Biochemist: The starting design is a 68-residue minibinder against a polymer-forming cytoskeletal protein from Bacillaceae.

Target: MFAKQKEDKKLNEITTIIGEETTIEGKLNVEASIRIDGKVLGEVYCLGDVTVGKNGYIEKKLEARNLFIAGKVKGTVKVENKVHIYETGNFDGSCEMKTIVIDEKGQFTGSSMMHNDSNENYDNVVGMEEKSEEA

Starting design: SGIIRMLMLMTYKEQAQYFERQSLRELQRIARILRRGYKREPTGPLASAIQLVLKFIRIKEAEEAANQ

A model of the two together, with the target as the first chain:
């Protein structure tokens, strides 16, 4: 219990802030939480929470525990738990998460797949053959 | 709360500028609101706002001590 509590507290800490005048092209590996008020053109792999501030922009790929969008995210997103799109936020692309919250005026364009630990027992290859045997 | 919602829509720089303009008493009030929000839902954005408001509280306290 103590080890898990320490791990969760570490993940909540924001250890990196990308400022508004900064553009990064490439890959970010973050072992805690990060705030992005600038532009990231590439991939973000974050063990903790990612916050995309009002003027922030991420394009291409993003993985995080939780994702908070007040700015713009475009591309493929895989989130362990929650995606929250605030009223200034805009997401365009494909998104995988357990929970999505879209505030009034928040924008989501594209596709989503909502999952939990058992994720509907989905198996595209096996499920198609088994479920379509008479269909 | 309204304060939390307002802060979450700001950039980091905007949050710092907002806190810089506040009195020590107001910063202490905001810190209490943020800590209550964090207790209900511990998130990175709330943790960040708490750390930042506490930074400005320390600055204002130091300024008051120097001016007494």
């Amino acid at each position: 219990m103590f080890a898990k509590q320490k791990e969760d507290k570490k993940l909540n800490e924001i250890t990196t802030i990308i400022g508004e005048e900064t553009t990064i092209e490439g890959k970010l590996n973050v072992e805690a939480s990060i705030r992005i008020d600038g532009k990231v053109l590439g991939e973000v792999y974050c063990l903790g929470d990612v916050t995309v501030g009002k003027n922030g922009y991420i394009e291409k790929k993003l993985e995080a525990r939780n994702l908070f969008i007040a700015g713009k995210v475009k591309g493929t997103v895989k989130v362990e738990n929650k995606v929250h799109i605030y009223e200034t936020g805009n997401f365009d692309g494909s998104c995988e998460m357990k929970t999505i919250v879209i505030d009034e005026k928040g924008q989501f364009t594209g596709s989503s797949m909502m999952h939990n630990d058992s994720n509907e027992n989905y198996d595209n290859v096996v499920g198609m053959e088994e479920k379509s045997e008479e269909a | 709360s309204g304060i939390i919602r307002m802060l979450m829509l700001m950039t980091y720089k905007e949050q710092a500028q907002y806190f810089e303009r506040q009195s020590l008493r107001e910063l202490q009030r905001i810190a209490r609101i943020l800590r209550r929000g964090y207790k209900r839902e511990p998130t990175g954005p709330l943790a960040s706002a708490i750390q930042l408001v506490l930074k400005f509280i320390r600055i204002k306290e130091a300024e008051e001590a120097a001016n007494q």

How does it sit?

Structural biologist: Every structure and outcome here is a computed view of the interface, not a measurement. The binder's first helix meets target Y86 and E87, and its M10 to E14 stretch meets target I17, E20, R35, D37 and K54. Binder Y38 to S48 covers a patch including target N12, I14, D49 and F68.

Biochemist: Binder P45 rests on target T51 and F68. How should P45E rank against the starting design?

Structural biologist: Below it in predicted binding. The glutamate forms a salt bridge with target R35, which apparently cannot repay the loss of proline's nonpolar packing.

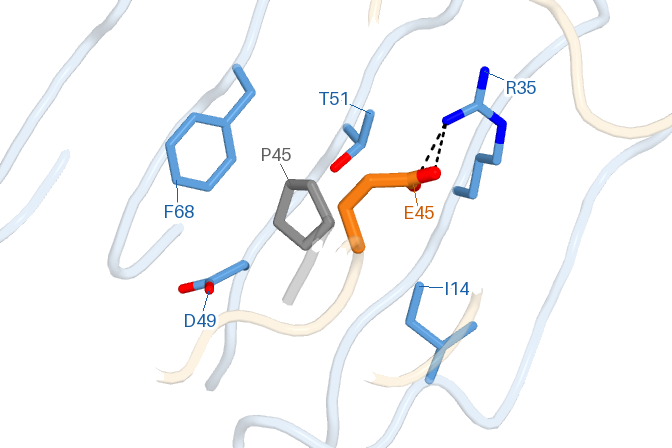
P45E near target R35, T51 and F68, with the old side chain gray, the new one orange and target residues blue. Dashes in these pictures mark polar contacts in a single prediction; only those that persist from model to model count as bonds in the text.

Biochemist: Binder Y38 hydrogen-bonds to target N12. Is Y38F tighter, looser or the same?

Structural biologist: About the same, as modelled, so the start remains the running best. Phenylalanine only grazes target N12, and binder T11 leaves target N55. The hydroxyl seems dispensable.

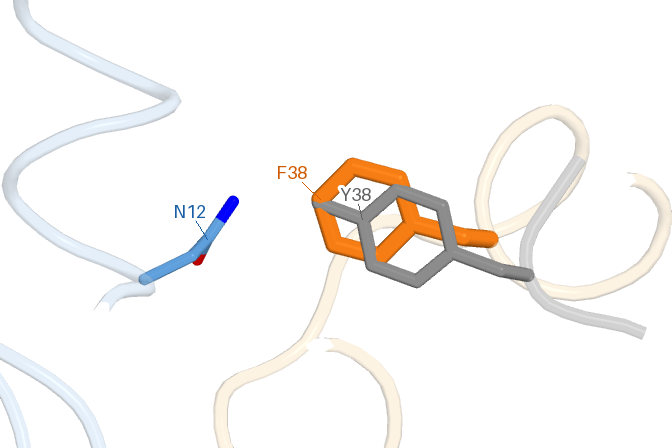
Y38F beside target N12.

Biochemist: Binder E14 forms a salt bridge with target K54. What's the likely effect of E14L?

Structural biologist: A large predicted loss in binding. The variant cannot be placed reliably, which suggests that the charge pair, impossible for leucine, helps anchor the binder.

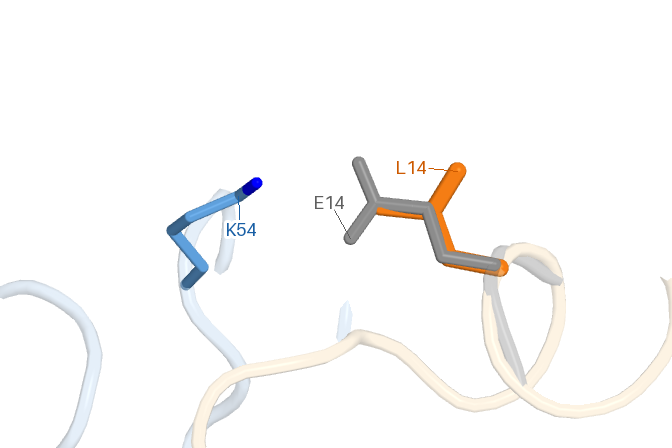
E14L overlaid on the earlier pose, beside target K54.

Biochemist: Binder Y12 lies against target I17 and R35, with a backbone hydrogen bond to target D37. Where does Y12Q stand?

Structural biologist: Far behind the running best in the prediction. Glutamine keeps the contacts with target I17 and D37 but loses R35, and binder R5 loses its salt bridge to target E87. The broad aromatic face probably suits the arginine better.

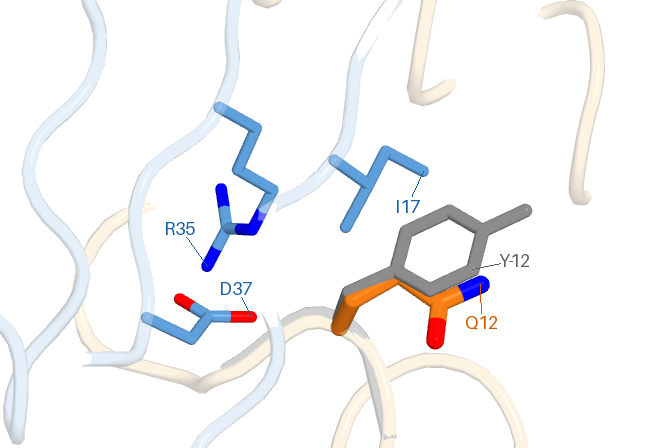
Y12Q among target I17, R35 and D37.

Biochemist: In Q17E+Q28R+S48M+A66S, only binder S48 starts with a steady contact, on target I14. A gain or a loss?

Structural biologist: A predicted gain, and all four changes carry forward. M48 reaches both target I14 and R35, while binder Y12 loses its packing on that arginine. The longer nonpolar side chain may fill space that serine leaves, but no change is isolated, so none earns the credit.

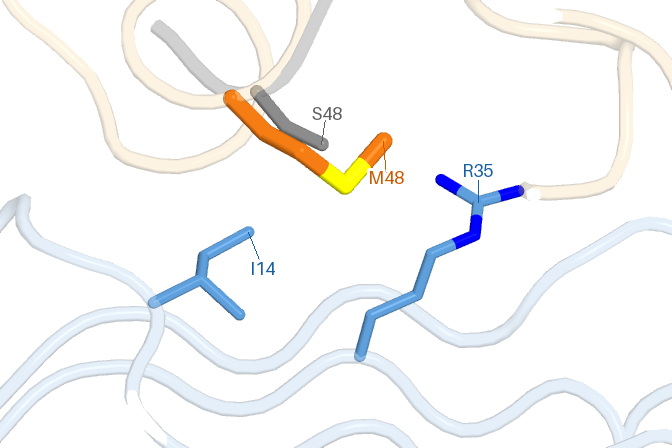
S48M beside target I14 and R35.

Biochemist: Binder Q15 just brushes target R35. How should Q15I rank against the running best?

Structural biologist: Far above it in predicted binding, so Q15I is kept. Isoleucine still only brushes target R35, while binder M8 gains packing on target F68. The local contacts don't explain so large an improvement.

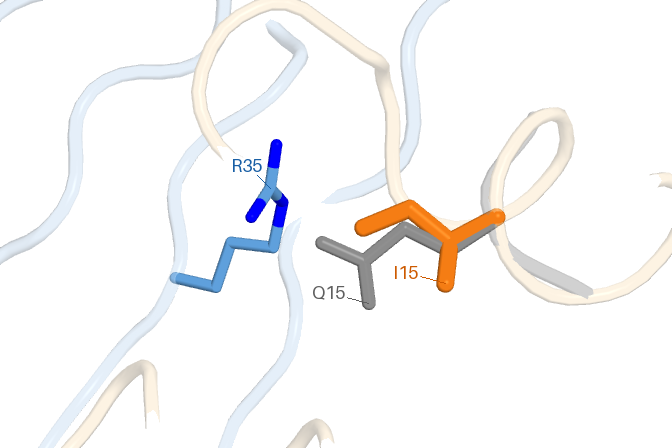
Q15I beside target R35.

Biochemist: In this running best, binder Y12 again touches target R35, along with I17 and D37. What's the verdict on Y12L?

Structural biologist: Looser, by prediction. Leucine holds target I17 and the backbone bond to D37 but misses R35, and binder T11 loses its hydrogen bond to target E20. Nonpolar character alone seems insufficient: like glutamine, leucine lacks the ring's reach.

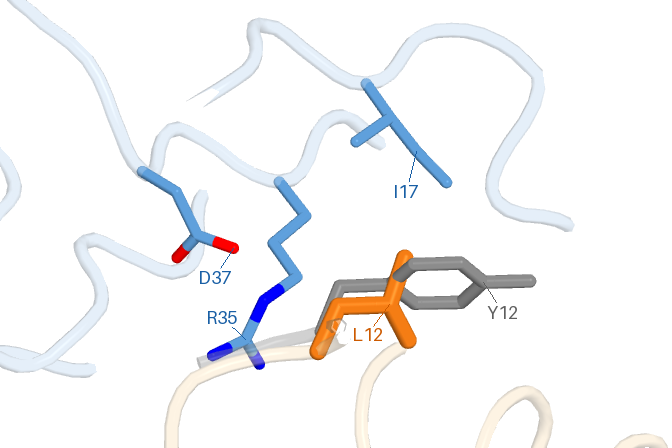
Y12L among target I17, R35 and D37.

Biochemist: Binder L9 sits against target Y86 and E87. What is L9F likely to do?

Structural biologist: Cause a large loss in predicted binding. Phenylalanine touches the same residues, so the contacts offer no explanation. Perhaps the rigid ring fits less comfortably.

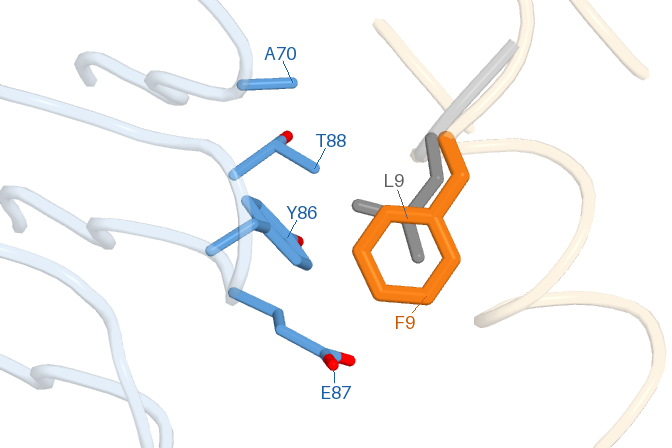
L9F near target A70, Y86, E87 and T88.

Biochemist: L9F+T11I+Y12F+E14R changes the binder where L9 meets target Y86, T11 bonds to target E20, Y12 covers target I17 and R35, and E14 pairs with target K54. Where does it stand?

Structural biologist: Far behind, as computed, with no dependable placement. It removes a hydrogen-bonding hydroxyl and puts a positive charge opposite a lysine, both plausible costs, though L9F is already damaging alone.

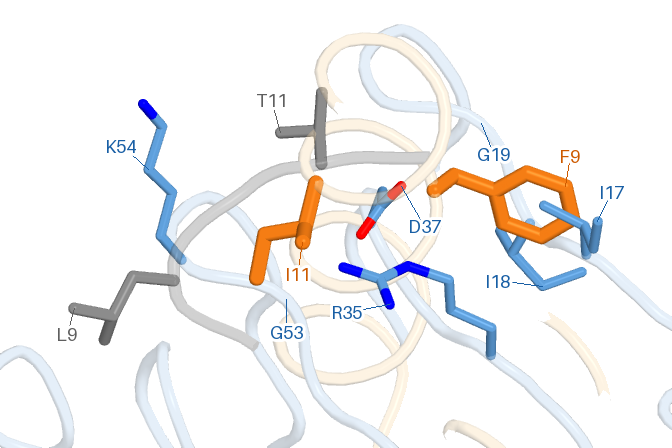
L9F and T11I overlaid on the earlier pose, with target I17, R35, D37 and K54.

Biochemist: L9D+Y12R+A47Q+Q51F alters those L9 and Y12 contacts too. Binder A47 touches target N12, and binder Q51 has no steady partner. Gain or loss?

Structural biologist: A large predicted loss. No clear binding arrangement emerges. Aspartate near target E87 and arginine near target R35 could each be repelled, but their effects cannot be separated.

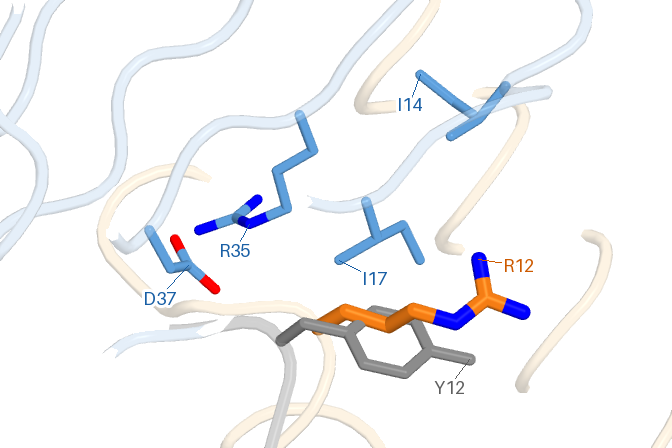
Y12R overlaid on the earlier pose, near target I14, I17, R35 and D37.

Biochemist: Binder M10 makes a backbone hydrogen bond to target R35. How should M10Y rank?

Structural biologist: Far below the running best in the prediction. That bond survives, but binder M8 comes off target F68. A bulky ring in this loop may disturb the neighbouring helix.

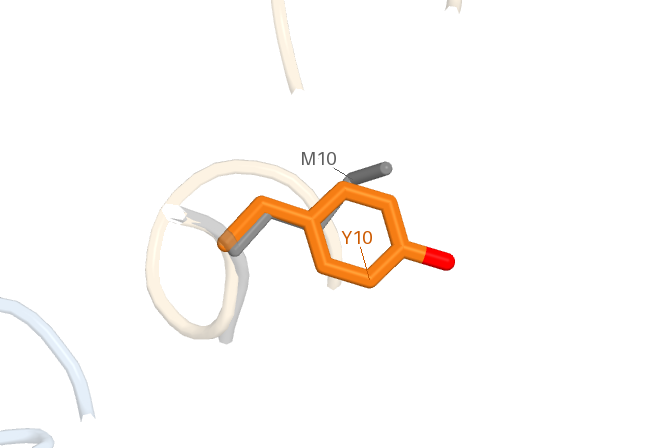
M10Y, with no target residue close enough to draw.

Biochemist: Binder M48 lies across target I14 and R35. Is M48Y tighter, looser or the same?

Structural biologist: Much looser, as modelled. Tyrosine keeps target I14 but trades R35 for I17, and binder T11 loses its bond to target E20. Methionine's flexibility probably lets it fit where a ring shifts the interface.

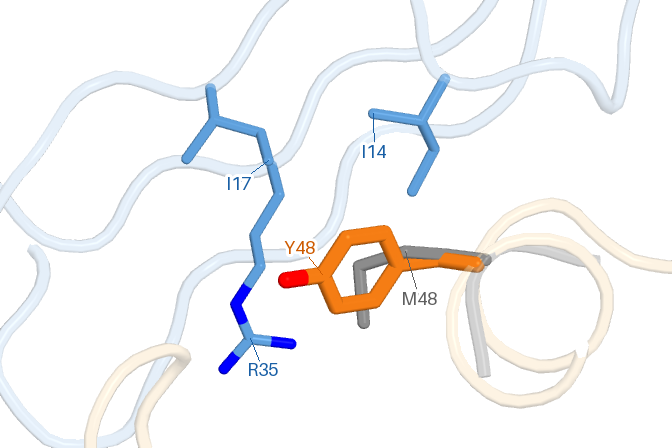
M48Y among target I14, I17 and R35.

Biochemist: Binder E41 has a salt bridge to target K82. What's the likely effect of E41V?

Structural biologist: No real change in predicted binding, so E41 stays. Valine finds no lasting contact, suggesting that this bridge contributes little, perhaps because water competes for both charges.

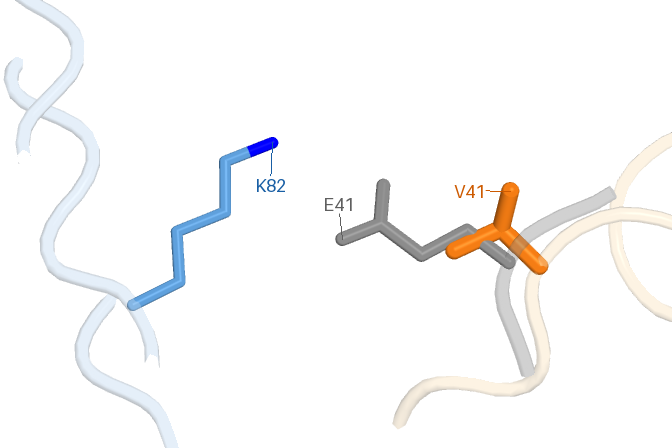
E41V beside target K82.

Biochemist: Binder L9 touches target Y86 and E87, while binder T11, Y38 and the G44 backbone hydrogen-bond to target E20, N12 and D49, respectively. Where does L9Q+T11E+Y38Q+G44Y stand?

Structural biologist: Far behind in the prediction, with its position uncertain. Glutamate may repel target E20, and tyrosine may crowd glycine's close approach, though neither is tested alone.

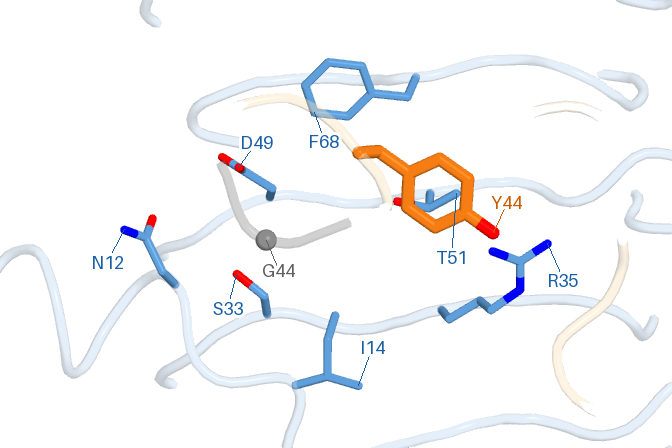
G44Y overlaid on the earlier pose, near target S33, D49, T51 and F68.

Biochemist: Binder M10 bonds to target R35, E41 pairs with target K82, P42 skims target N12 and R65, and P45 rests on target F68. Would M10D+E41H+P42Q+P45S be a gain or a loss?

Structural biologist: A large computed loss, without a trustworthy pose. Removing two prolines might loosen the turn into the fourth helix, but the other changes could matter as much.

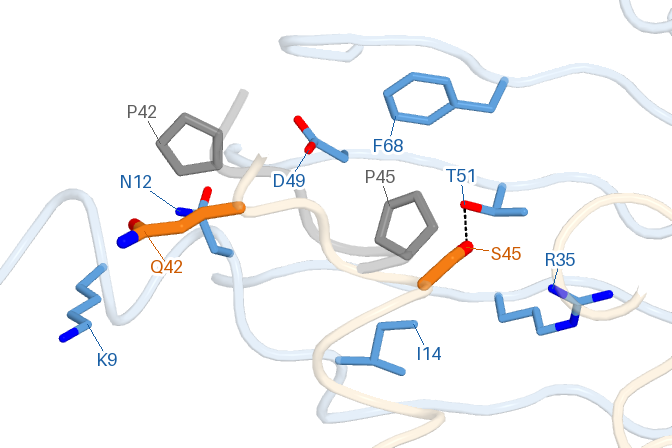
P45S and P42Q with target N12, R35, T51 and F68.

Biochemist: Binder R5 now makes only a glancing contact with target D103. How should R5H rank?

Structural biologist: Above the running best in predicted binding, and it carries forward. Histidine settles against target Y86. Contact between rings probably offers more than a long, loosely engaged arginine.

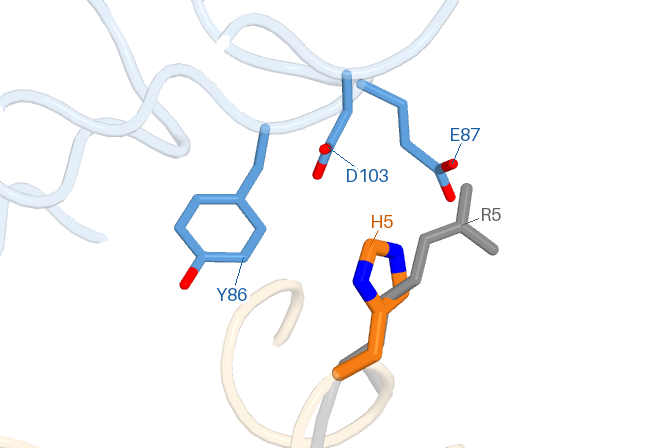
R5H near target Y86, E87 and D103.

Biochemist: Binder H5 and M8 touch target Y86, and binder M8, T43 and P45 touch target F68. What's the verdict on H5Y+M8F+T43S+P45D?

Structural biologist: Looser, by prediction, despite new contacts. Y5 hydrogen-bonds to target D103 and the E87 backbone, F8 adds target T51, S43 keeps target F68, and D45 pairs with target R35. However, binder M48 loses target I14 and R35. As with P45E, an acid may be a poor trade for proline, though it isn't isolated here.

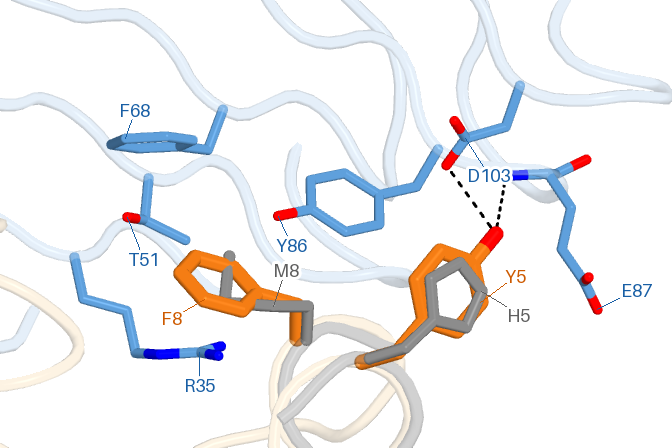
M8F and H5Y near target T51, F68, Y86, E87 and D103.

Biochemist: Binder Y12 and M48 both lean on target R35, K13 grazes target E20, and G44 bonds to target D49. Where does Y12R+K13Y+G44Y+M48R stand?

Structural biologist: Far behind, as modelled, and it cannot be positioned with confidence. Two arginines beside target R35 could be repelled, and crowding at binder position 44 may add to that.

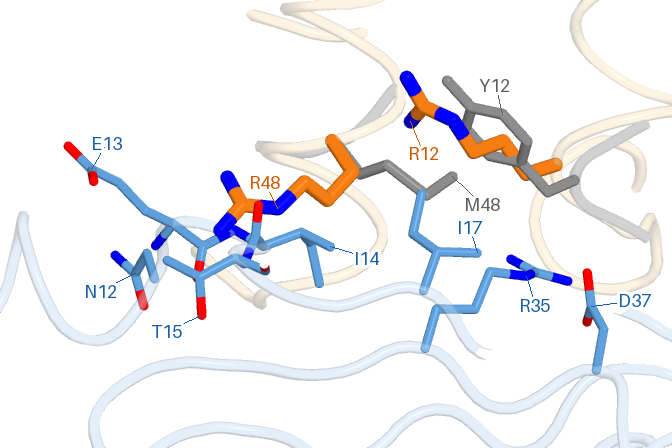
Y12R and M48R overlaid on the earlier pose, near target I14, I17, R35 and D37.

Biochemist: Binder M8 nestles against target F68 and Y86. Would M8F alone be a gain or a loss?

Structural biologist: Neither, in the prediction, so M8 stays. Phenylalanine keeps both partners, suggesting that this aromatic patch accepts either nonpolar side chain.

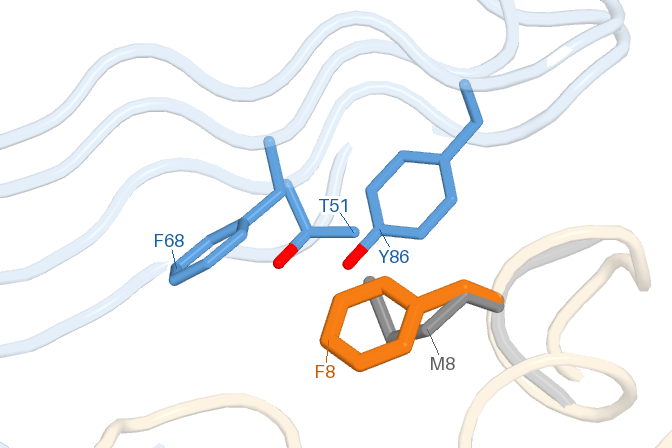
M8F near target T51, F68 and Y86.

Biochemist: Which design is best overall?

Structural biologist: The one carrying R5H+Q15I+Q17E+Q28R+S48M+A66S. It is predicted to bind far better than the start, with a confidently modelled interface.

Final design: SGIIHMLMLMTYKEIAEYFERQSLRELRRIARILRRGYKREPTGPLAMAIQLVLKFIRIKEAEEASNQ

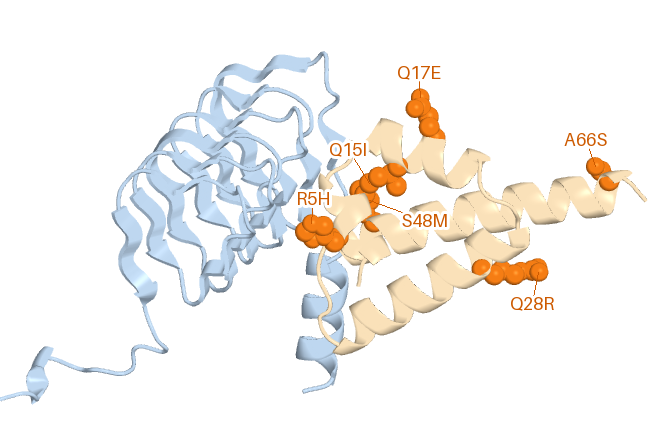
The final complex, with the target pale blue, the binder pale orange and side chains that differ from the start as orange spheres.

Biochemist: What does this target want from a binder?

Structural biologist: The predictions favor well-fitted packing around target I14, I17 and R35, supplied by tyrosine at binder position 12 and flexible methionine at 48. They also favor isoleucine at 15, for unclear reasons. Against target F68 and Y86, they favor histidine at binder position 5, methionine or phenylalanine at 8, leucine at 9 and proline at 45.

Among polar contacts, they favor keeping binder E14 opposite target K54, whereas the binder's Y38 hydroxyl and E41 charge look optional. Binder T11 and G44 supply hydrogen bonds to target E20 and D49, though neither is changed alone.

They disfavor bulky rings at binder positions 9, 10 and 48, smaller replacements at 12 and an acid at 45. On weaker evidence from combined changes, they also argue against bulk at 44 and positive charges facing target R35 or K54.